# Designing a minibinder for RNA polymerase subunit sigma-24

The target is RNA polymerase subunit sigma-24 from Actinomycetota.

Target sequence: MAQIEGLVERLYRERYVGFRNALAPVVGSREAAHDVVQEAFANALAEVGKLRRAESLAPWVWQIALRIALRQRRRGMEIEIPADLSILDEERDPALAAAVRSLPPQRRLVLFLRYYADFTYGEIAEALGIAEGTVAATLSQAHAALLDQLISEEVAR

Starting binder: METLEELVRRFFESEGDEALEIIEELEERLDEVDPESEEAKQLVNALVALVGFYRFFGGSAASR

Modelled complex:
Amino acid sequence: MAQIEGLVERLYRERYVGFRNALAPVVGSREAAHDVVQEAFANALAEVGKLRRAESLAPWVWQIALRIALRQRRRGMEIEIPADLSILDEERDPALAAAVRSLPPQRRLVLFLRYYADFTYGEIAEALGIAEGTVAATLSQAHAALLDQLISEEVAR
Amino acid sequence: METLEELVRRFFESEGDEALEIIEELEERLDEVDPESEEAKQLVNALVALVGFYRFFGGSAASR
């Protein structure tokens, strides 16, 4: 359908930044993530006729992008942390970075997904196999813990 | 077959090769499902979450 090509264009305009931000840690930079997203959308346009349902477009393009990103990641998970992409800017706010790193892994993951990768509560729930209420509770607990730690440090100065 | 929640829990309890094997298991599942299914959507989001977390924080257990 000619309308489905218009849907791909609309998806790009609406989701490009979110896709790039979510893939940047996977590939190691925003610049590399940009290239991955561009290639994914080009492939999607070329093959959009294979799609059976319009509502599957976003996850289908996302799957293409992930496959490209994982190909680039290949050599295992030996990590250079992408400092440019970290919400943990230790040079600018070392107290916040330390507070986030002190949280239990589940709280850190949910903060990362919500605020860096721009996942909705529903998307986080799906990714982790948990209920949305659990996502909300985990975020609330993370915010409270960060606030308490940062307030305590401010008072102790 | 482990559920997604069970795999995610194991990922955070593991280190090194086991965490990477869990990511490979998810990749294999993604290759086997209908790309238009809800399961494919869940697997893609899970892979971004776990791979992104691993690279962003430098590991799966993330410095206990």

All structures and outcomes here come from computational prediction of the interface, and none has been measured.

## Acidic residues and the third helix

How is E38→L predicted to affect complex formation? It makes little difference. In the starting design, binder E38 lies in helix 3, near the like charge of target E126. Leucine removes that charge, but the mutant has no reliable pose to show what else changes. The template, meaning the best design so far and the basis for each new mutant, stays the same.

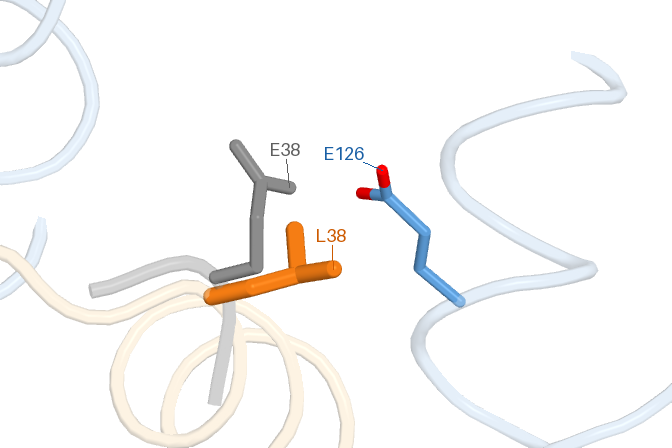
The E38→L edit beside target E126, with the old side chain gray, the new one orange and target residues blue. These views use one predicted model apiece and draw its polar contacts as dashes; some don't hold up in repeat predictions, and the text doesn't count them.

What is the verdict on E36→K + F53→Y? It is predicted to be detrimental, and the pair is dropped. Binder E36, in a loop, forms salt bridges with target R52 and R53, while binder F53, in helix 3, rests against target P105, R108 and L109. Placing lysine beside two arginines is a plausible cause, but the mutant's pose is uncertain and neither edit is tested alone.

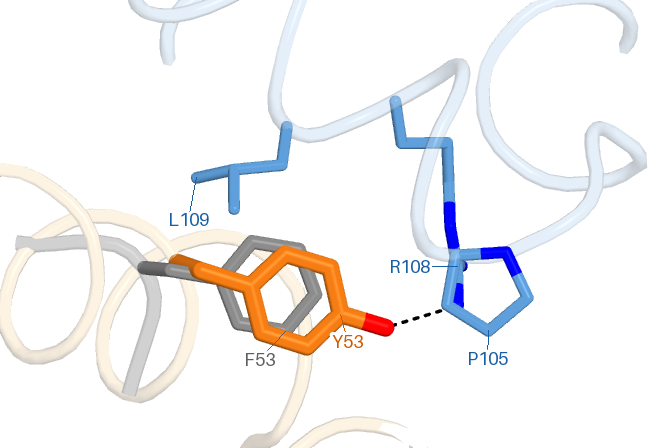
The F53→Y edit with target P105, R108 and L109.

Is N45→F a gain, a loss or neutral for binding? It is a predicted gain. The binder's asparagine, in helix 3, hydrogen-bonds to target W62 and touches A127. Phenylalanine gives up that bond but contacts target P59, W62, F119, E123 and A127. Filling this largely nonpolar patch seems to be worth more than one polar contact. This mutant becomes the template.

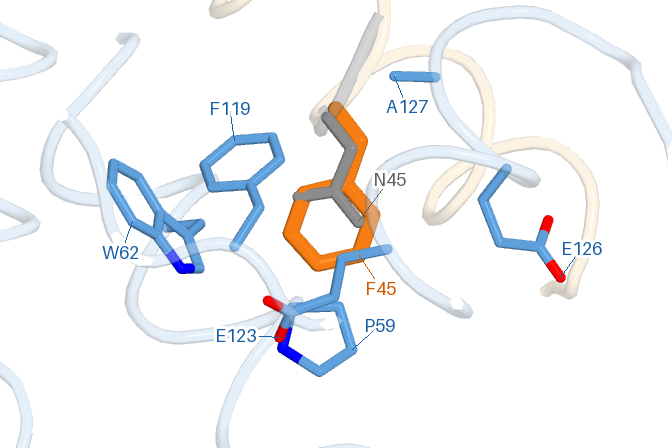
The N45→F edit among target P59, W62, F119, E123, E126 and A127.

Is R55→Y predicted to strengthen or weaken binding? It is predicted to strengthen it greatly. Binder R55, further along helix 3, touches target P25 and hydrogen-bonds to its backbone. Tyrosine lies against target P25, V26 and R73. An uncharged ring probably suits both the nonpolar pair and the nearby arginine, even though binder E27 loses its salt bridge to R73. The template now carries F45 and Y55.

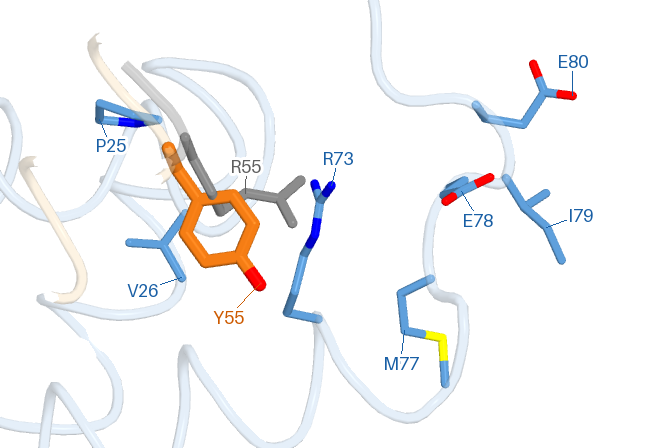
The R55→Y edit with target residues including P25, V26 and R73.

## The tail and the surface around target W62

In the model, does S60→E tighten or loosen the complex? It does neither appreciably, so the template keeps serine. Binder S60, in the tail after helix 3, has no lasting target contact. Glutamate adds a salt bridge to target R101, while binder E5 loses touch with target I130. An exposed ion pair competes with water, which may explain the lack of benefit.

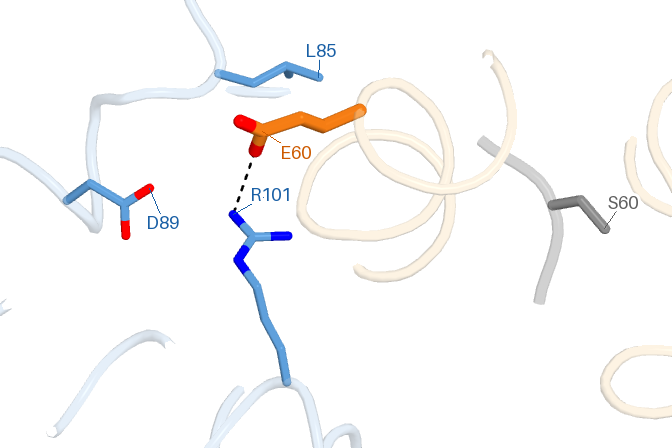
The S60→E edit near target L85, D89 and R101, with the old binder laid onto the new pose.

What does R9→Q + V48→T do to predicted complex formation? It disfavours it, and both edits are discarded. Binder position 9, in helix 1, makes no stable target contact with either side chain. In helix 3, T48 touches target W62 and F119 just as valine does, but binder V51 loses target L66 and L70. A hydroxyl may be costly against these aromatic rings, although R9→Q could also contribute.

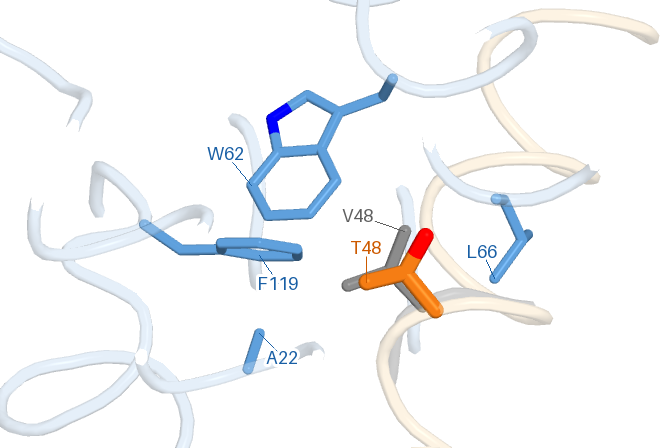
The V48→T edit with target A22, W62, L66 and F119.

How does V44→T fare? It is neutral in the prediction and is not kept. At this helix 3 position, threonine preserves valine's contacts with target P59, W62 and Q63 and adds a hydrogen bond to Q63. Nearby contacts with target L66 are reshuffled. The site probably tolerates a hydroxyl because the shape is similar and a polar partner is available.

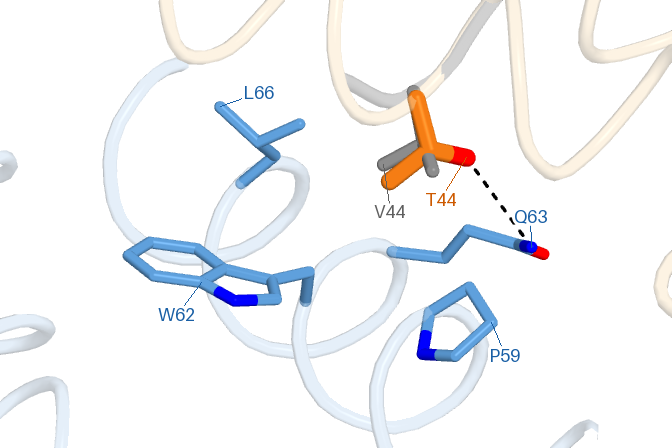
The V44→T edit with target P59, W62, Q63 and L66.

## Nonpolar contacts from the helices and tail

Does F12→L + G52→A count as a gain, a loss or neutral? Predicted binding puts it at neutral, so the template stands. In binder helix 1, leucine reaches the same target residues as phenylalanine: P105, Q106 and L109. In helix 3, alanine sits against target A22 and F112, which glycine only grazes. Contacts are both gained and lost elsewhere, with no evident net benefit.

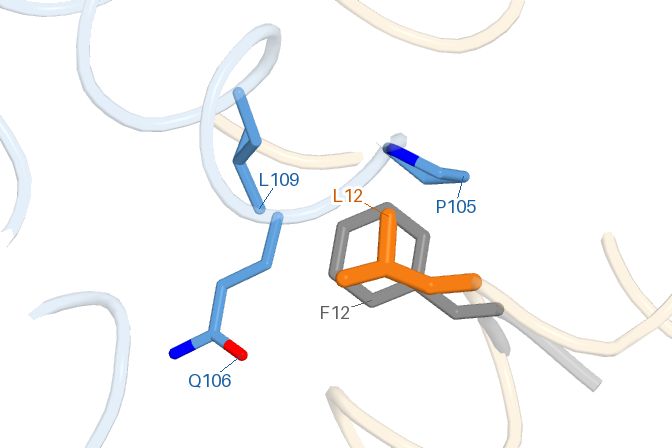
The F12→L edit with target P105, Q106 and L109.

Should A46→V + Y55→R strengthen or weaken binding? It is predicted to weaken it sharply, and is set aside. Binder V46, in helix 3, touches target A127 as alanine does. The restored R55 hydrogen-bonds to the backbone of target P25, E78 and E80, but lacks tyrosine's contacts with V26 and R73. The pose shifts, and binder helix 1 loses target L128 and I130. Undoing the earlier R55→Y gain probably explains much of this, though the bulkier V46 may add to it.

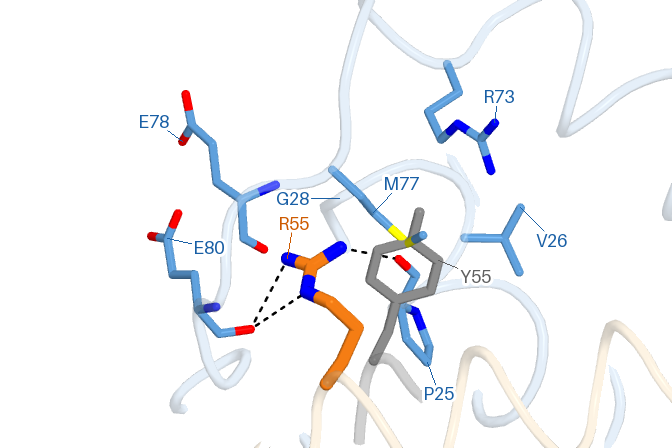
The Y55→R edit with target residues including P25, V26, R73, E78 and E80.

Does A61→V make the modelled complex tighter or looser? The complex is essentially unchanged, and alanine stays. Binder A61, in the tail, only brushes target R108, and valine finds no regular partner. The extra nonpolar bulk apparently has nothing to rest against.

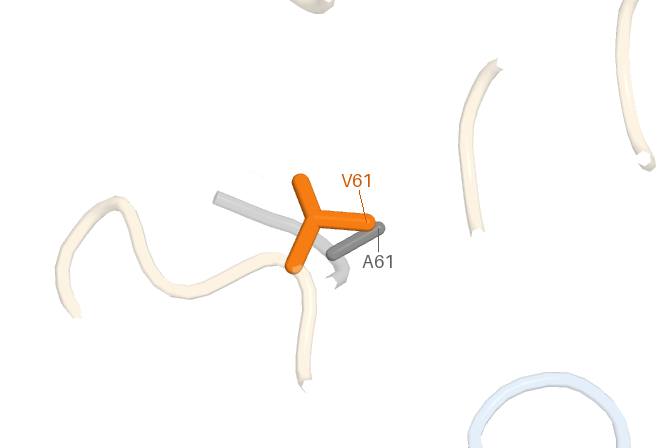
The A61→V edit, with no target residue close enough to be drawn.

## The acidic loop and the helices around it

How is complex formation expected to respond to D34→W + E38→D? It is about unaffected, and neither edit is retained. Tryptophan in the binder's loop gives up the salt bridge from D34 to target R52 and scarcely reaches that residue. Binder E36 loses its bridge to R52 too. Aspartate at 38 keeps the bridge to target R53 that E38 makes in this template, and is no longer close to target E126. Relief of that repulsion might offset the losses.

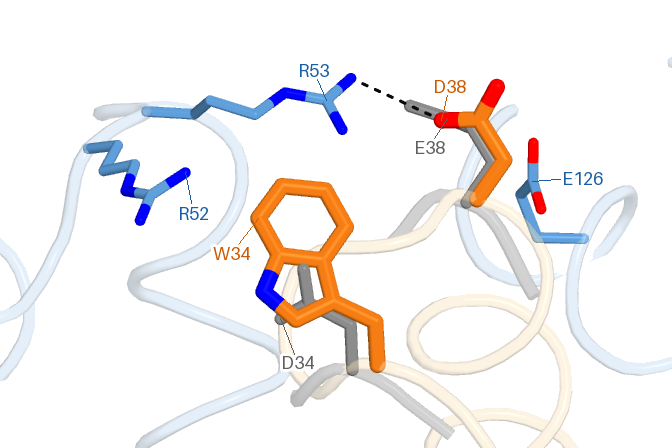
The E38→D and D34→W edits with target R52, R53 and E126.

What is the verdict on F12→L + D34→E? It is predicted to be beneficial, and this mutant becomes the template. Binder L12 again touches target P105, Q106 and L109, while E34 keeps the salt bridge to target R52. Binder Q42 gains contact with target E126, but several other contacts disappear, so the contacts do not clearly explain the gain. Since F12→L is neutral when paired with G52→A, the longer acid may matter, but neither edit is isolated.

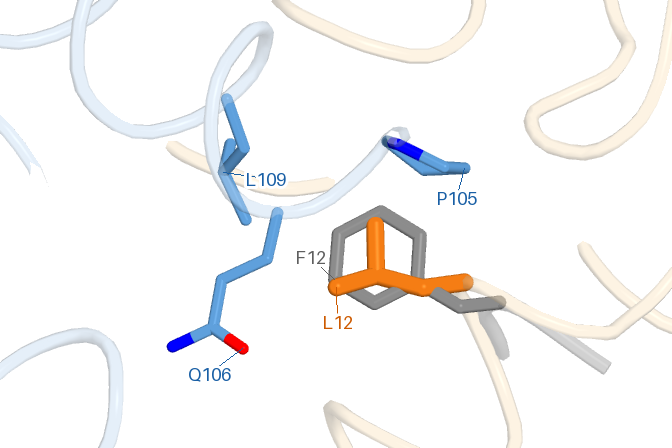
The F12→L edit beside target P105, Q106 and L109.

Is F45→L + A61→L a gain, a loss or neutral? It is neutral for predicted binding, so the template is unchanged. Binder L45 loses target P59 and W62, keeps F119, E123 and A127, and adds E126. In the tail, position 61 hydrogen-bonds to target R108 through its backbone with either side chain. Leucine may be large enough to serve at 45, although compensation from L61 cannot be excluded.

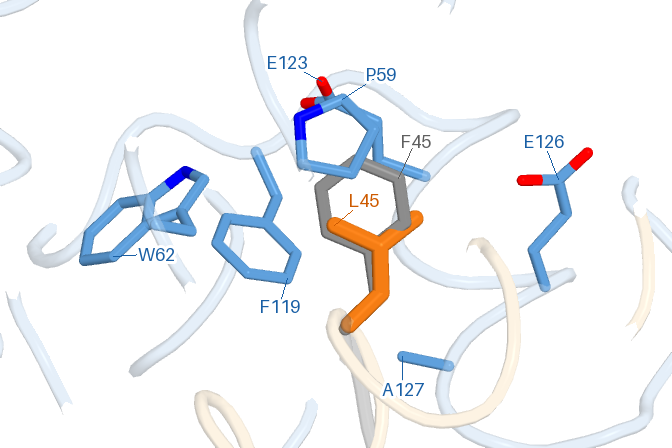
The F45→L edit with target P59, W62, F119, E123, E126 and A127.

Is E36→D + Y55→D expected to strengthen or weaken binding? It is expected to weaken it, and is not carried forward. Binder E36 contacts target L51, R52, R53 and S56 through packing, hydrogen bonds and a salt bridge, whereas the shorter aspartate hardly reaches R52. Binder D55 forms a salt bridge with target R73 but loses V26. Either the shorter reach at 36 or the missing ring at 55 could be responsible.

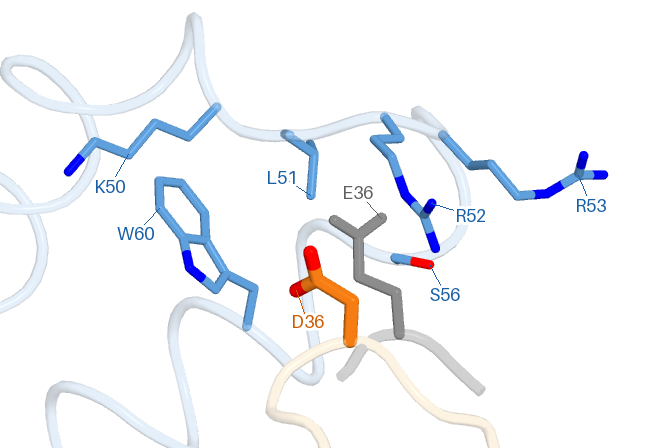
The E36→D edit with target residues including L51, R52, R53 and S56.

## The target-facing side of helix 3

Does F45→V tighten or loosen the computed complex? It loosens it, so phenylalanine stays. Binder V45 keeps only target F119 and A127, losing P59, W62 and E123. Taken with the asparagine and leucine results, this suggests that the site needs nonpolar character and enough size to span the patch.

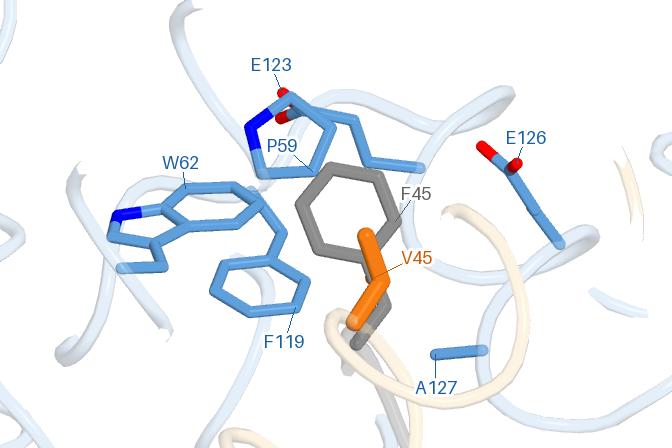
The F45→V edit with target P59, W62, F119, E123, E126 and A127.

What is the predicted effect of V51→R + Y55→E on complex formation? Formation is disfavoured, and the pair is dropped. Binder V51 rests on target V26 and L66, while arginine loses L66 and brings a positive charge near target R73. Binder E55, like aspartate before it, pairs with R73 but loses V26. The edits cannot be separated, but charges appear to be a poor substitute for nonpolar contact here.

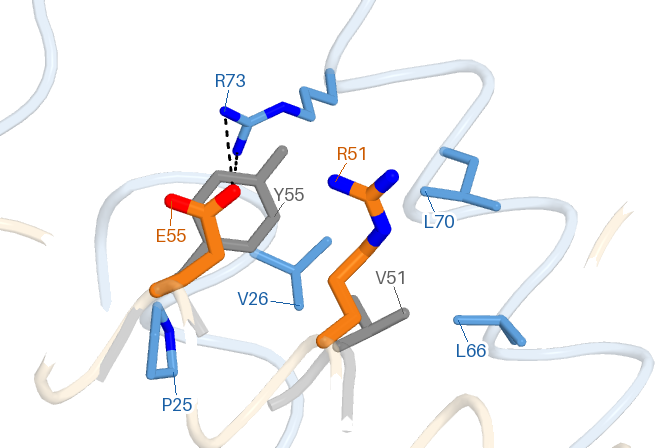
The Y55→E and V51→R edits with target P25, V26, L66, L70 and R73.

How does V44→W fare? It is detrimental in the model, and valine is retained. Binder W44 leaves target P59 and W62 and lies against Q63, L66, R67 and L70. Binder E36 also loses contacts with target L51 and R52. Given that threonine is tolerated, the large ring probably cannot fit the same space and disturbs the neighbouring loop.

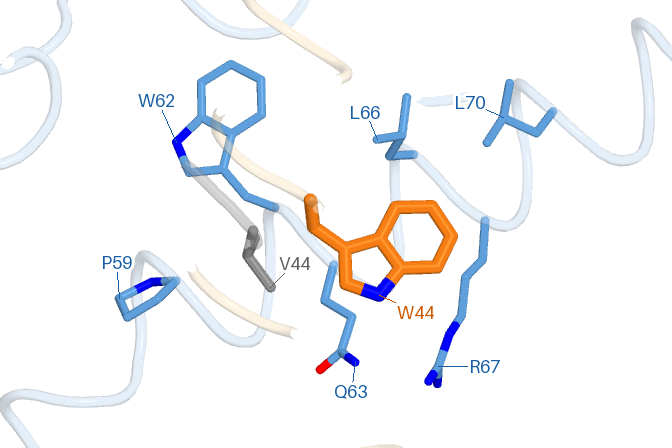
The V44→W edit with target P59, W62, Q63, L66, R67 and L70.

## What this target wants from a binder

The best design overall carries F12→L + D34→E + N45→F + R55→Y. Its interface is confidently modelled, and it is predicted to bind far better than the starting design.

Final binder: METLEELVRRFLESEGDEALEIIEELEERLDEVEPESEEAKQLVFALVALVGFYYFFGGSAASR

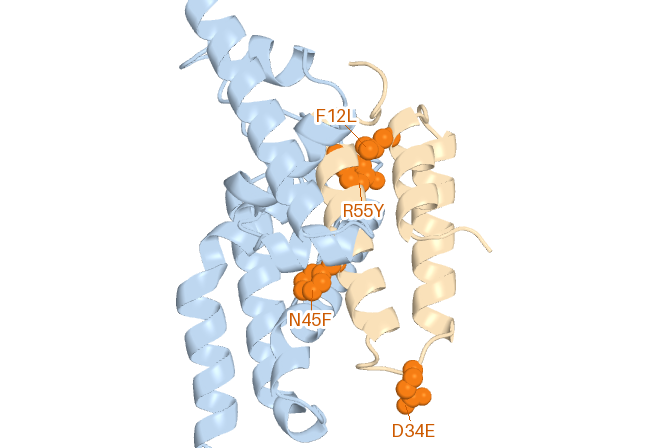
The whole final complex, with the target pale blue, the binder pale orange and the side chains that differ from the start shown as orange spheres.

The predictions favour a largely nonpolar face on binder helix 3. The clearest preferences are tyrosine at 55, against target P25, V26 and R73, and a large nonpolar residue at 45, beside target W62 and F119. Phenylalanine serves at 45, and leucine may too. Position 44 suits a small side chain such as valine or threonine, and paired edits tentatively support valine at 48 and 51. Binder F53, F56 and F57 extend this face across target R108, L109, F112 and Y116, though their individual importance is untested.

Outside that helix, the predictions favour glutamate at binder 36, reaching target R52, R53 and S56. They also favour L12 and E34 as a pair, facing target L109 and R52 respectively.

The models argue against a charged residue at 55, valine or asparagine at 45, and tryptophan at 44. With less certainty, they also argue against shortening E36 or reversing its charge. An added salt bridge or extra bulk in the tail brings no predicted benefit.